# A nanobody on a Halomonas enzyme, edit by edit

The target is a putative quinol monooxygenase from Halomonas, and the stretch used here may be one domain of it: MIYVVATSIAKEGFQDLYRESLISLVTPTRKEKGCLLYDLHQDKENASHFIFYEIWDNQSSLDKHSISEHLLAHQERTKEWLVSNDIYILDRIA

The binder is a nanobody, numbered sequentially along the chain, and it started as: EVQLVESGGGLVQAGGSLRLSCVASGINISTRQMAWYRQPPGNERDWVATIAGGSTAYADSVKGRFTVSRDNAKNTLYLQMNSLEPEDTATYYCWDYRSLIWGQGTLVTVSS

Structure prediction before any mutation:
Amino acid sequence: MIYVVATSIAKEGFQDLYRESLISLVTPTRKEKGCLLYDLHQDKENASHFIFYEIWDNQSSLDKHSISEHLLAHQERTKEWLVSNDIYILDRIA
Amino acid sequence: EVQLVESGGGLVQAGGSLRLSCVASGINISTRQMAWYRQPPGNERDWVATIAGGSTAYADSVKGRFTVSRDNAKNTLYLQMNSLEPEDTATYYCWDYRSLIWGQGTLVTVSS
Repeated sequence: MIYVVATSIAKEGFQDLYRESLISLVTPTRKEKGCLLYDLHQDKENASHFIFYEIWDNQSSLDKHSISEHLLAHQERTKEWLVSNDIYILDRIA
Repeated sequence: EVQLVESGGGLVQAGGSLRLSCVASGINISTRQMAWYRQPPGNERDWVATIAGGSTAYADSVKGRFTVSRDNAKNTLYLQMNSLEPEDTATYYCWDYRSLIWGQGTLVTVSS
């Protein structure tokens, strides 16, 4: 099991467009083989701050997600809309 | 601090080959989604190729001619460019999707 927390902060003026693009990832990603959880969150205190909780059955499934058509299209659309982006690949220890 | 340093660019005749390198520091590329982009003179940066683990994807314009790869022991990303065309003339950049860091670029000039 691969546990992922992915965080991003949209640039000023882009939060609504970025949110729309992130939402567009949810249904296609949940249909991917090996996707066990893919949930999008918006920070209640910072509307430009978004967080994904993800669970993948193995690394190969996450790697295939990383070159999927829907993710690459999202990344190309949004490449100049971000202030920050972080991805944590985690083991669950409790 | 994340740094990406591209090298291997130069002048090459059409039909020739080059291999670009991107040496990374401050990150471990073996676990990263990494890409090559290129910026033709006077144009925007265009996506070329993406690698994540053992999975790769390419822009239609370079499929079959370019190969992205990496050497995890050297923390280095590569772009093997074959059958080069004048339209491949650009500054080539490597990119880390997680940190949003670009390298400084390496110029490739393909002469007819």

Structures and outcomes alike were computed, not measured, so real binding could turn out differently.

## 1. Gln33 to Arg

We began with the starting nanobody as the parent sequence, our name for the best design so far. The edit was Gln33 to Arg, in the first binding loop, CDR1. Gln33 lay against the target's Ser66, and its side chain hydrogen-bonded to the backbone of Ser66 and to Gln75.

This design was predicted to diminish binding greatly, so the parent sequence stayed. The model could not place Arg33 with confidence, leaving no contacts to interpret. Arginine is longer and positively charged, and it lacks glutamine's neutral amide, which may be what this spot uses.

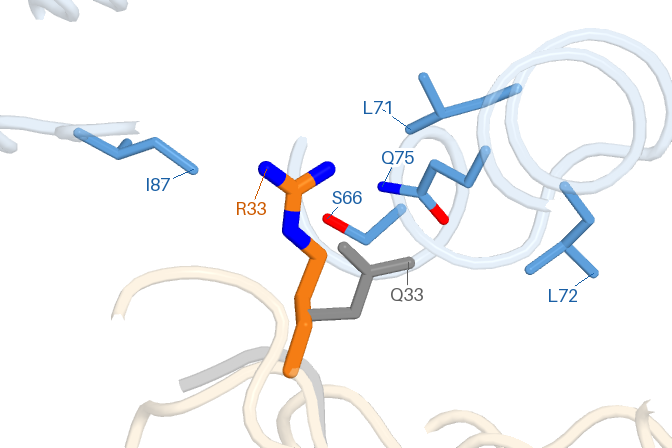
Gln33 to Arg, with the old side chain in gray, the new one in orange and the target's Ser66, Leu71, Leu72, Gln75 and Ile87 in blue. The close-ups each come from a single predicted structure, whose polar contacts are dashed; the discussion ignores those that don't recur across predictions.

## 2. Gly53 to Ile

Next came CDR2, the second loop, with Gly53 to Ile. Having no side chain, Gly53 made only a marginal contact with the target's Asp63.

The design came out far behind in the prediction. Ile53 touched Gln59 and Asp63 only lightly, while the neighboring Gly54 gained a backbone hydrogen bond to Asp63. A likely reason is that a bulky, greasy side chain gains little beside a charged residue and a polar one.

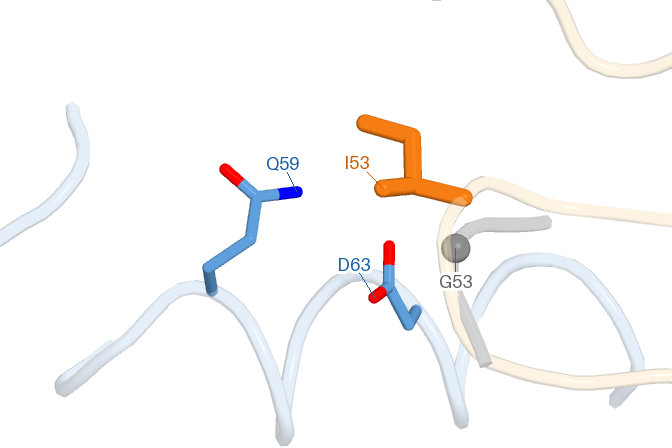
Gly53 to Ile, with the target's Gln59 and Asp63.

## 3. Gln33 to Tyr

We returned to CDR1 with Gln33 to Tyr. The parent sequence was unchanged, so Gln33 still had its contact with Ser66 and its two hydrogen bonds, to the Ser66 backbone and to Gln75.

Tyr33 made a much poorer predicted binder. Again the model offered no placement it trusted, so the contacts can't tell us why. Tyrosine is large and aromatic and, like arginine, has no amide; that shared lack may matter.

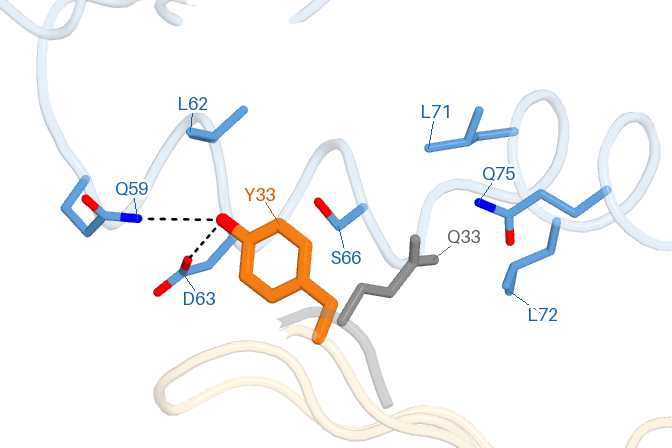
Gln33 to Tyr, with the target's Gln59, Leu62, Asp63, Ser66, Leu71, Leu72 and Gln75.

## 4. Gly53 to Ser

Here the edit was Gly53 to Ser, a small polar side chain where glycine had only brushed Asp63.

Binding was predicted to diminish greatly. Yet Ser53 hydrogen-bonded to Asp63 and rested against it, which looks like a gain on paper. The contacts don't explain the result. Perhaps any side chain at this position carries a cost that one new hydrogen bond doesn't repay.

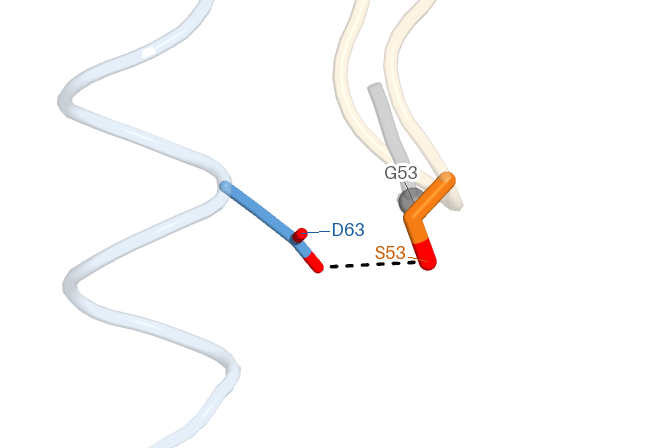
Gly53 to Ser, with the target's Asp63.

## 5. Gly53 to Val

The same glycine, with its slight contact to Asp63, was then changed to valine, which is nonpolar and a little smaller than isoleucine.

In the prediction this design, too, fell far behind the parent sequence. Val53 had no reliable modelled position, so there was nothing to read from its contacts. The outcome is in keeping with the idea that added bulk is unwelcome here.

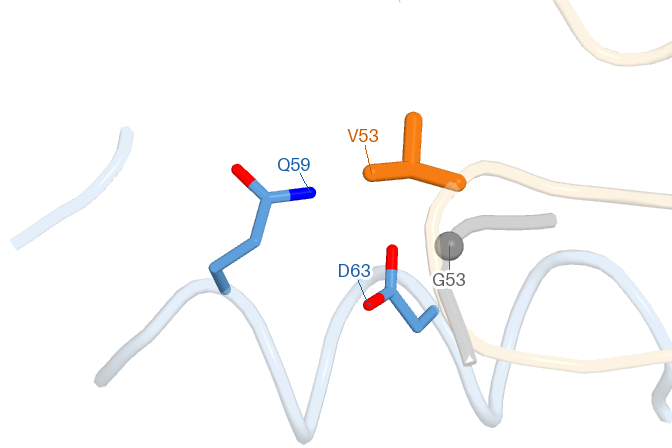
Gly53 to Val, with the target's Gln59 and Asp63.

## 6. Thr56 to Val

Staying in CDR2, the edit was Thr56 to Val. Thr56 skimmed the target's Ile67, a nonpolar residue on a helix.

This one was predicted to boost binding by a large margin, and Val56 was carried forward in the new parent sequence. Val56 still only skimmed Ile67; elsewhere, the binder's Trp102 came to rest against Lys79. Swapping a hydroxyl for a methyl group may suit a greasy neighbor better, though such small changes in contact hardly account for so large an effect.

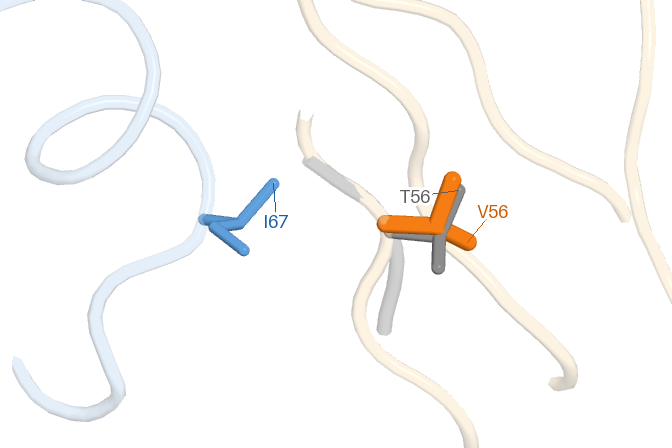
Thr56 to Val, with the target's Ile67.

## 7. Gly53 to Asp

With Val56 in place, Gly53 was edited to Asp. The glycine still had just its faint contact with Asp63.

The result was a far poorer predicted binder. Asp53 sat against Asp63, putting two negative charges close together, and their repulsion is the likely reason. Other contacts shifted too: Gln33 came away from Ser66, Ser55 from Asp63, and Arg98 lost a salt bridge with Asp86. Tyr37 did gain contact with Lys79.

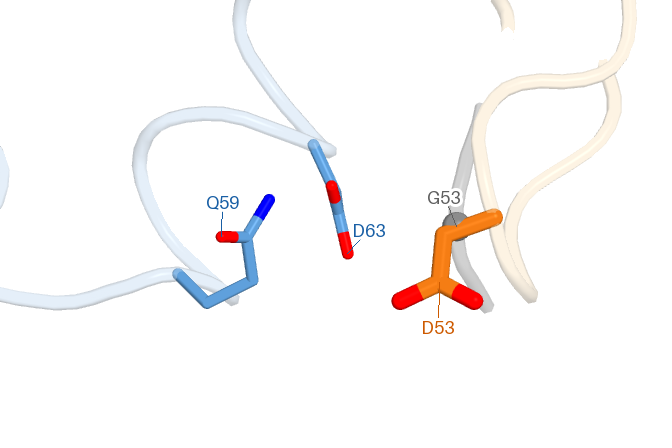
Gly53 to Asp, with the target's Gln59 and Asp63.

## 8. Gln33 to Asn

Now a gentler edit in CDR1: Gln33 to Asn, which keeps the amide but shortens the side chain. Gln33 was still lying against Ser66 and hydrogen-bonding to its backbone and to Gln75.

Even so, the design came out well behind in the prediction. Asn33 kept a hydrogen bond to Ser66 but lost the one to Gln75, while Tyr37 gained contact with Lys79. The shorter side chain probably couldn't serve both partners.

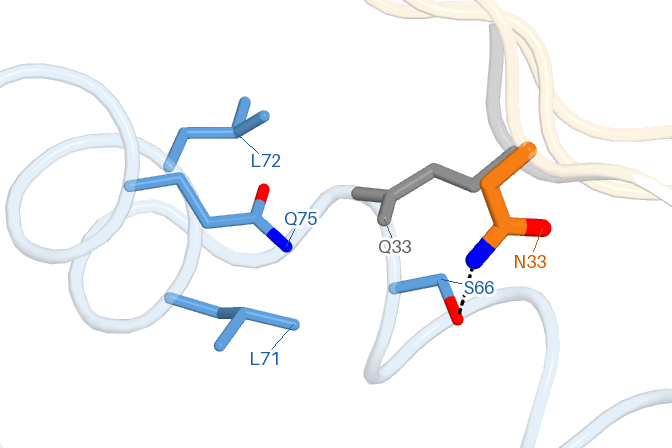
Gln33 to Asn, with the target's Ser66, Leu71, Leu72 and Gln75.

## 9. Gly54 to Glu

One step along CDR2, Gly54 was changed to Glu. Gly54 had a slight contact with Asp63.

Predicted binding was essentially unchanged, and the parent sequence was kept. Glu54 touched Asp63 no more than glycine had. Two negative charges might have been expected to clash, but this side chain probably points away from the target.

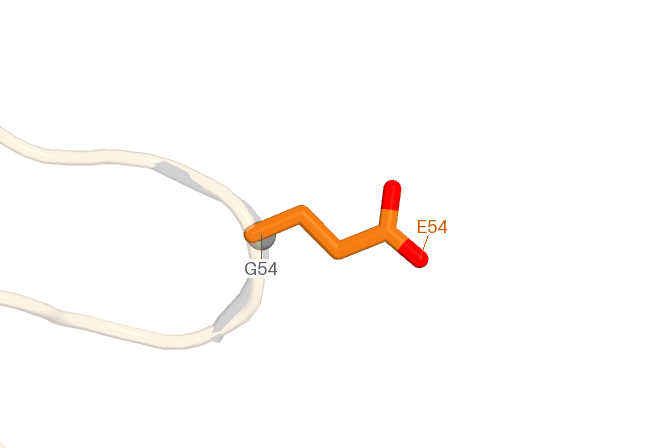
Gly54 to Glu, where no target residue is close enough to be drawn.

## 10. Arg98 to Tyr

The third loop, CDR3, came next, with Arg98 to Tyr. Arg98 formed a salt bridge with the target's Asp86, hydrogen-bonded to the backbone of Ile87 and lay against Ile87.

The edit was predicted to boost binding, by a clear but not huge step, and Tyr98 joined Val56 in the parent sequence. Tyr98 stayed against Ile87 and shared a backbone-to-backbone hydrogen bond with Asp86. Tyr37 now met Lys79, Ala52 met Asp63, and Tyr97 hydrogen-bonded to Thr78, while Gln33 lost its contact with Ser66 and Trp102 its contact with Lys79. An aromatic ring against nonpolar Ile87 may have outweighed the lost salt bridge.

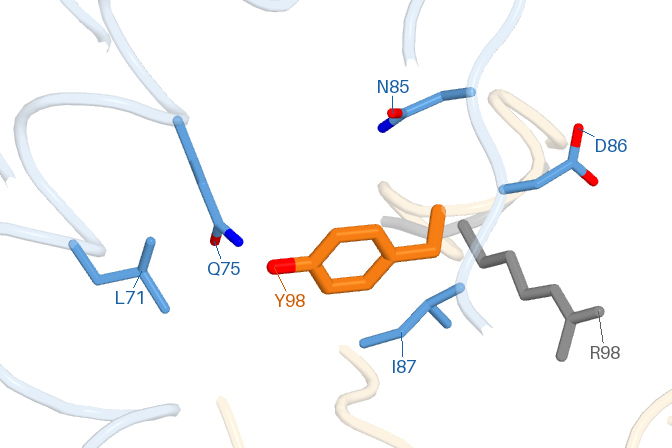
Arg98 to Tyr, with the target's Leu71, Gln75, Asn85, Asp86 and Ile87.

## 11. Arg32 to Asn

Back in CDR1, the edit was Arg32 to Asn. Arg32 had only a passing contact with Ile87.

Asn32 made a much poorer predicted binder. It held no lasting contact with the target, and three contacts elsewhere disappeared: Tyr37 with Lys79, Ala52 with Asp63, and Tyr97's hydrogen bond to Thr78. Asparagine is shorter and uncharged, so it may simply not reach, but Arg32's own contact seems too small to explain the whole drop.

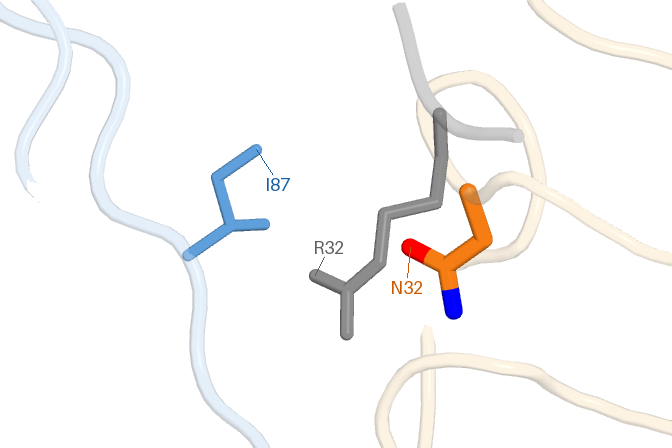
Arg32 to Asn, with the target's Ile87.

## 12. Tyr98 to Gly

This edit took the new tyrosine away altogether: Tyr98 to Gly. Tyr98 had been lying against Ile87, with its backbone bonded to that of Asp86.

Binding was predicted to diminish greatly. Gly98 made only light contact with Asn85, Asp86 and Ile87. Next door, Tyr97 lost its hydrogen bond to Thr78 and its contact with Lys79, although Gly54 gained a backbone hydrogen bond to Asp63. The missing ring is the likeliest cause, since glycine has nothing to lay against Ile87.

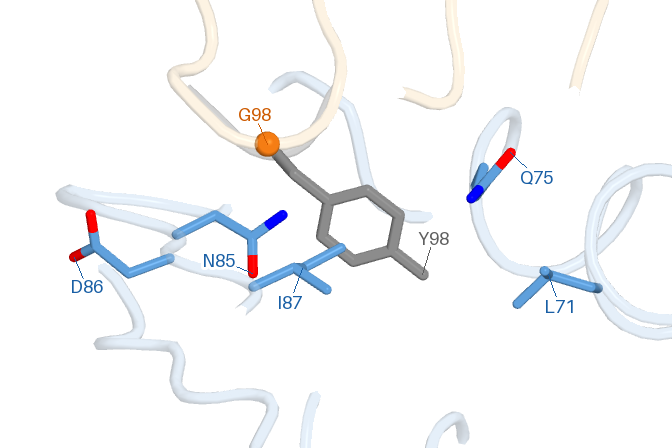
Tyr98 to Gly, with the target's Leu71, Gln75, Asn85, Asp86 and Ile87.

## 13. Gly54 to Ala

In CDR2 again, Gly54 became Ala, the smallest step up from glycine. Gly54 still had no more than a light touch on Asp63.

The prediction put this design level with the parent sequence, which was retained. Ala54 made the same light contact. With glutamate also neutral here, the position seems to carry little of the interface.

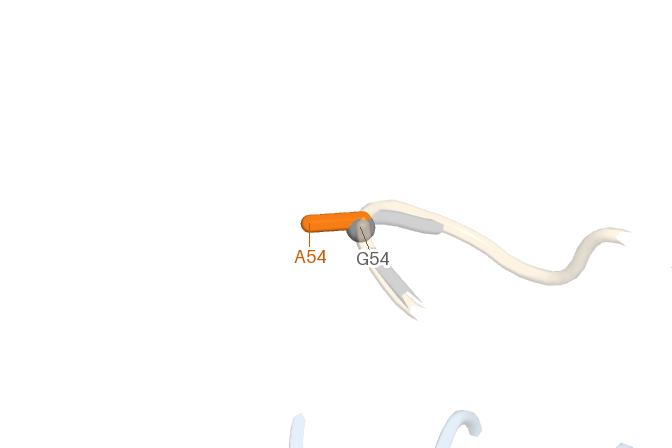
Gly54 to Ala, where no target residue is close enough to be drawn.

## 14. Tyr97 to His

Then came Tyr97 to His in CDR3. Tyr97 was busy: it lay against Gln75 and Lys79, its side chain hydrogen-bonded to Thr78, and its backbone hydrogen-bonded to Asn85.

The design came out behind in the prediction, plainly though not drastically. His97 kept Gln75 and the backbone bond, and added a side-chain hydrogen bond to Asn85. It lost Thr78 and Lys79, and Tyr37 also left Lys79. Histidine's smaller ring, without tyrosine's hydroxyl, probably replaced only part of what was there.

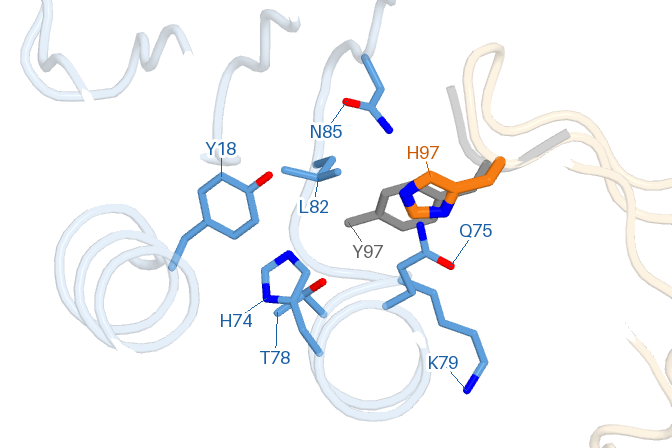
Tyr97 to His, with the target's Tyr18, His74, Gln75, Thr78, Lys79, Leu82 and Asn85.

## 15. Tyr98 to Ser

Tyr98 was edited once more, this time to Ser. At stake were the same contact with Ile87 and the backbone bond with Asp86.

Ser98 was predicted to bind far more weakly. It touched Asn85, Asp86 and Ile87 only in passing. Gln33 regained contact with Ser66, but Ala52 lost Asp63, and Tyr97 lost both Thr78 and Lys79. As with glycine, a side chain too small to cover Ile87 is the probable reason.

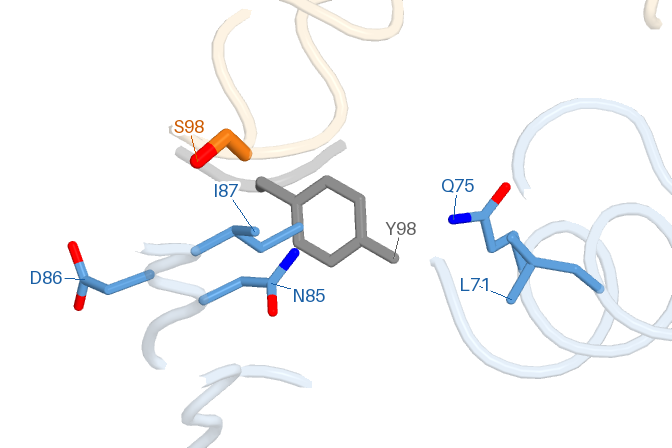
Tyr98 to Ser, with the target's Leu71, Gln75, Asn85, Asp86 and Ile87.

## 16. Ser55 to Gly

The edit here was Ser55 to Gly, in CDR2. Ser55 rested against Asp63 and Ile67 on the target's helix.

This was a much poorer predicted binder. Gly55 barely met Ile67. Nearby, Trp47 lost Leu72, Ala57 lost Ile67, and Ala52 moved from Asp63 to Ser66. Gly54 gained backbone hydrogen bonds to Asp63 and Ser66, evidently not enough to compensate. Losing even a small side chain seems to have loosened this patch.

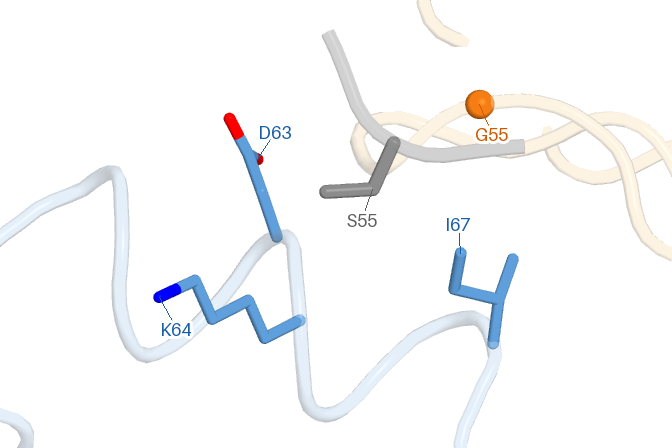
Ser55 to Gly, with the target's Asp63, Lys64 and Ile67.

## 17. Leu100 to Ser

Late in CDR3, Leu100 was changed to Ser. Leu100 lay against the target's Leu82, Ser84 and Asn85.

The design fell far behind in the prediction. Ser100 kept Ser84 and Asn85, and its side chain hydrogen-bonded to the backbone of Asn85, but contact with Leu82 was gone. Tyr37 lost Glu76 and Lys79, and Tyr97 lost Thr78; new contacts by Gln33, Arg45 and Tyr97 didn't make up for it. A small polar side chain likely can't replace leucine's greasy contact with Leu82.

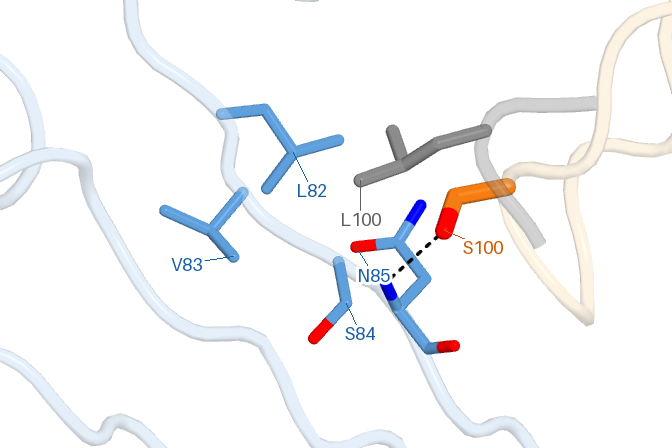
Leu100 to Ser, with the target's Leu82, Val83, Ser84 and Asn85.

## 18. Ala52 to Val

Ala52 to Val added a little bulk in CDR2. Ala52 sat against Asp63.

Binding was predicted to diminish greatly. Val52 lay against Ser66 instead. Gln33 lost its hydrogen bond to the Ser66 backbone, and Tyr97 gave up Thr78 and Lys79 for Asn85, which Tyr98 also met. The extra bulk may have pushed neighboring contacts out of place.

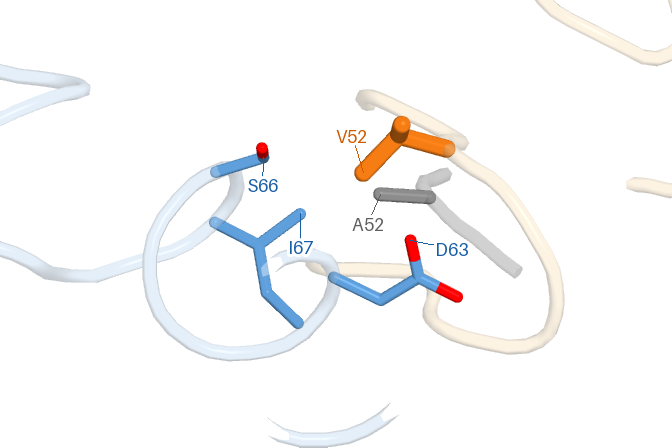
Ala52 to Val, with the target's Asp63, Ser66 and Ile67.

## 19. Gln33 to Tyr, on the newer parent sequence

Finally, Gln33 to Tyr was tried again, now alongside Val56 and Tyr98. Gln33 still hydrogen-bonded to the Ser66 backbone and to Gln75.

Once more it was a far poorer predicted binder, and once more Tyr33 had no dependable placement. The two changes made since the first attempt had not made room for a tyrosine.

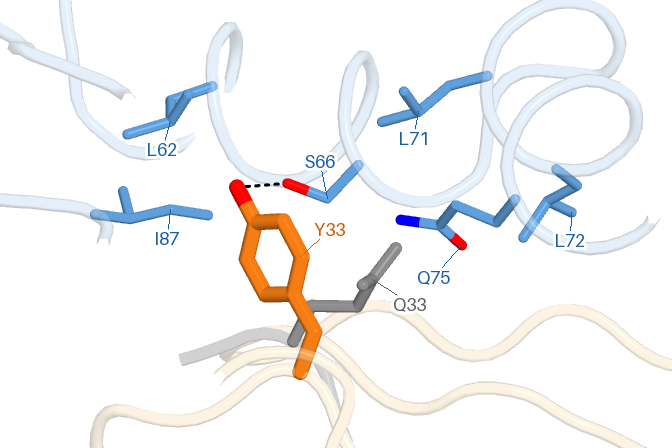
Gln33 to Tyr on the newer parent sequence, with the target's Leu62, Ser66, Leu71, Leu72, Gln75 and Ile87.

## What this target wants from a binder

The best design overall was the starting nanobody with Thr56 to Val and Arg98 to Tyr, predicted to bind far better than the start: EVQLVESGGGLVQAGGSLRLSCVASGINISTRQMAWYRQPPGNERDWVATIAGGSVAYADSVKGRFTVSRDNAKNTLYLQMNSLEPEDTATYYCWDYYSLIWGQGTLVTVSS

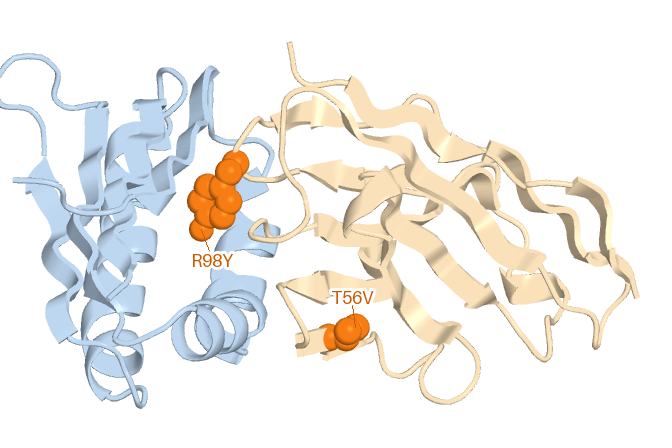
The whole final complex, with the target in pale blue, the binder in pale orange and the side chains that differ from the start as orange spheres.

The predictions favor a glutamine at 33, long enough to hydrogen-bond to both Ser66 and Gln75; Arg, Tyr and Asn all fell well short. They also favor keeping Arg32, for reasons the contacts leave unclear.

In CDR2, they favor staying small against the helix: glycine at 53, alanine at 52 and serine at 55. All four replacements at 53 did much worse, and a negative charge beside Asp63 looks especially unwise. Position 54 tolerated Ala and Glu, so it offers freedom but no demonstrated gain. Valine suited 56, near Ile67.

In CDR3, they favor tyrosine at 97, which reaches Gln75, Thr78 and Lys79, and an aromatic ring at 98 against Ile87, where Gly and Ser failed and Arg was second best. Leucine at 100 answers Leu82. The thing to avoid is trading these broad side chains for small ones: a new hydrogen bond did not make up for the lost contact at 100.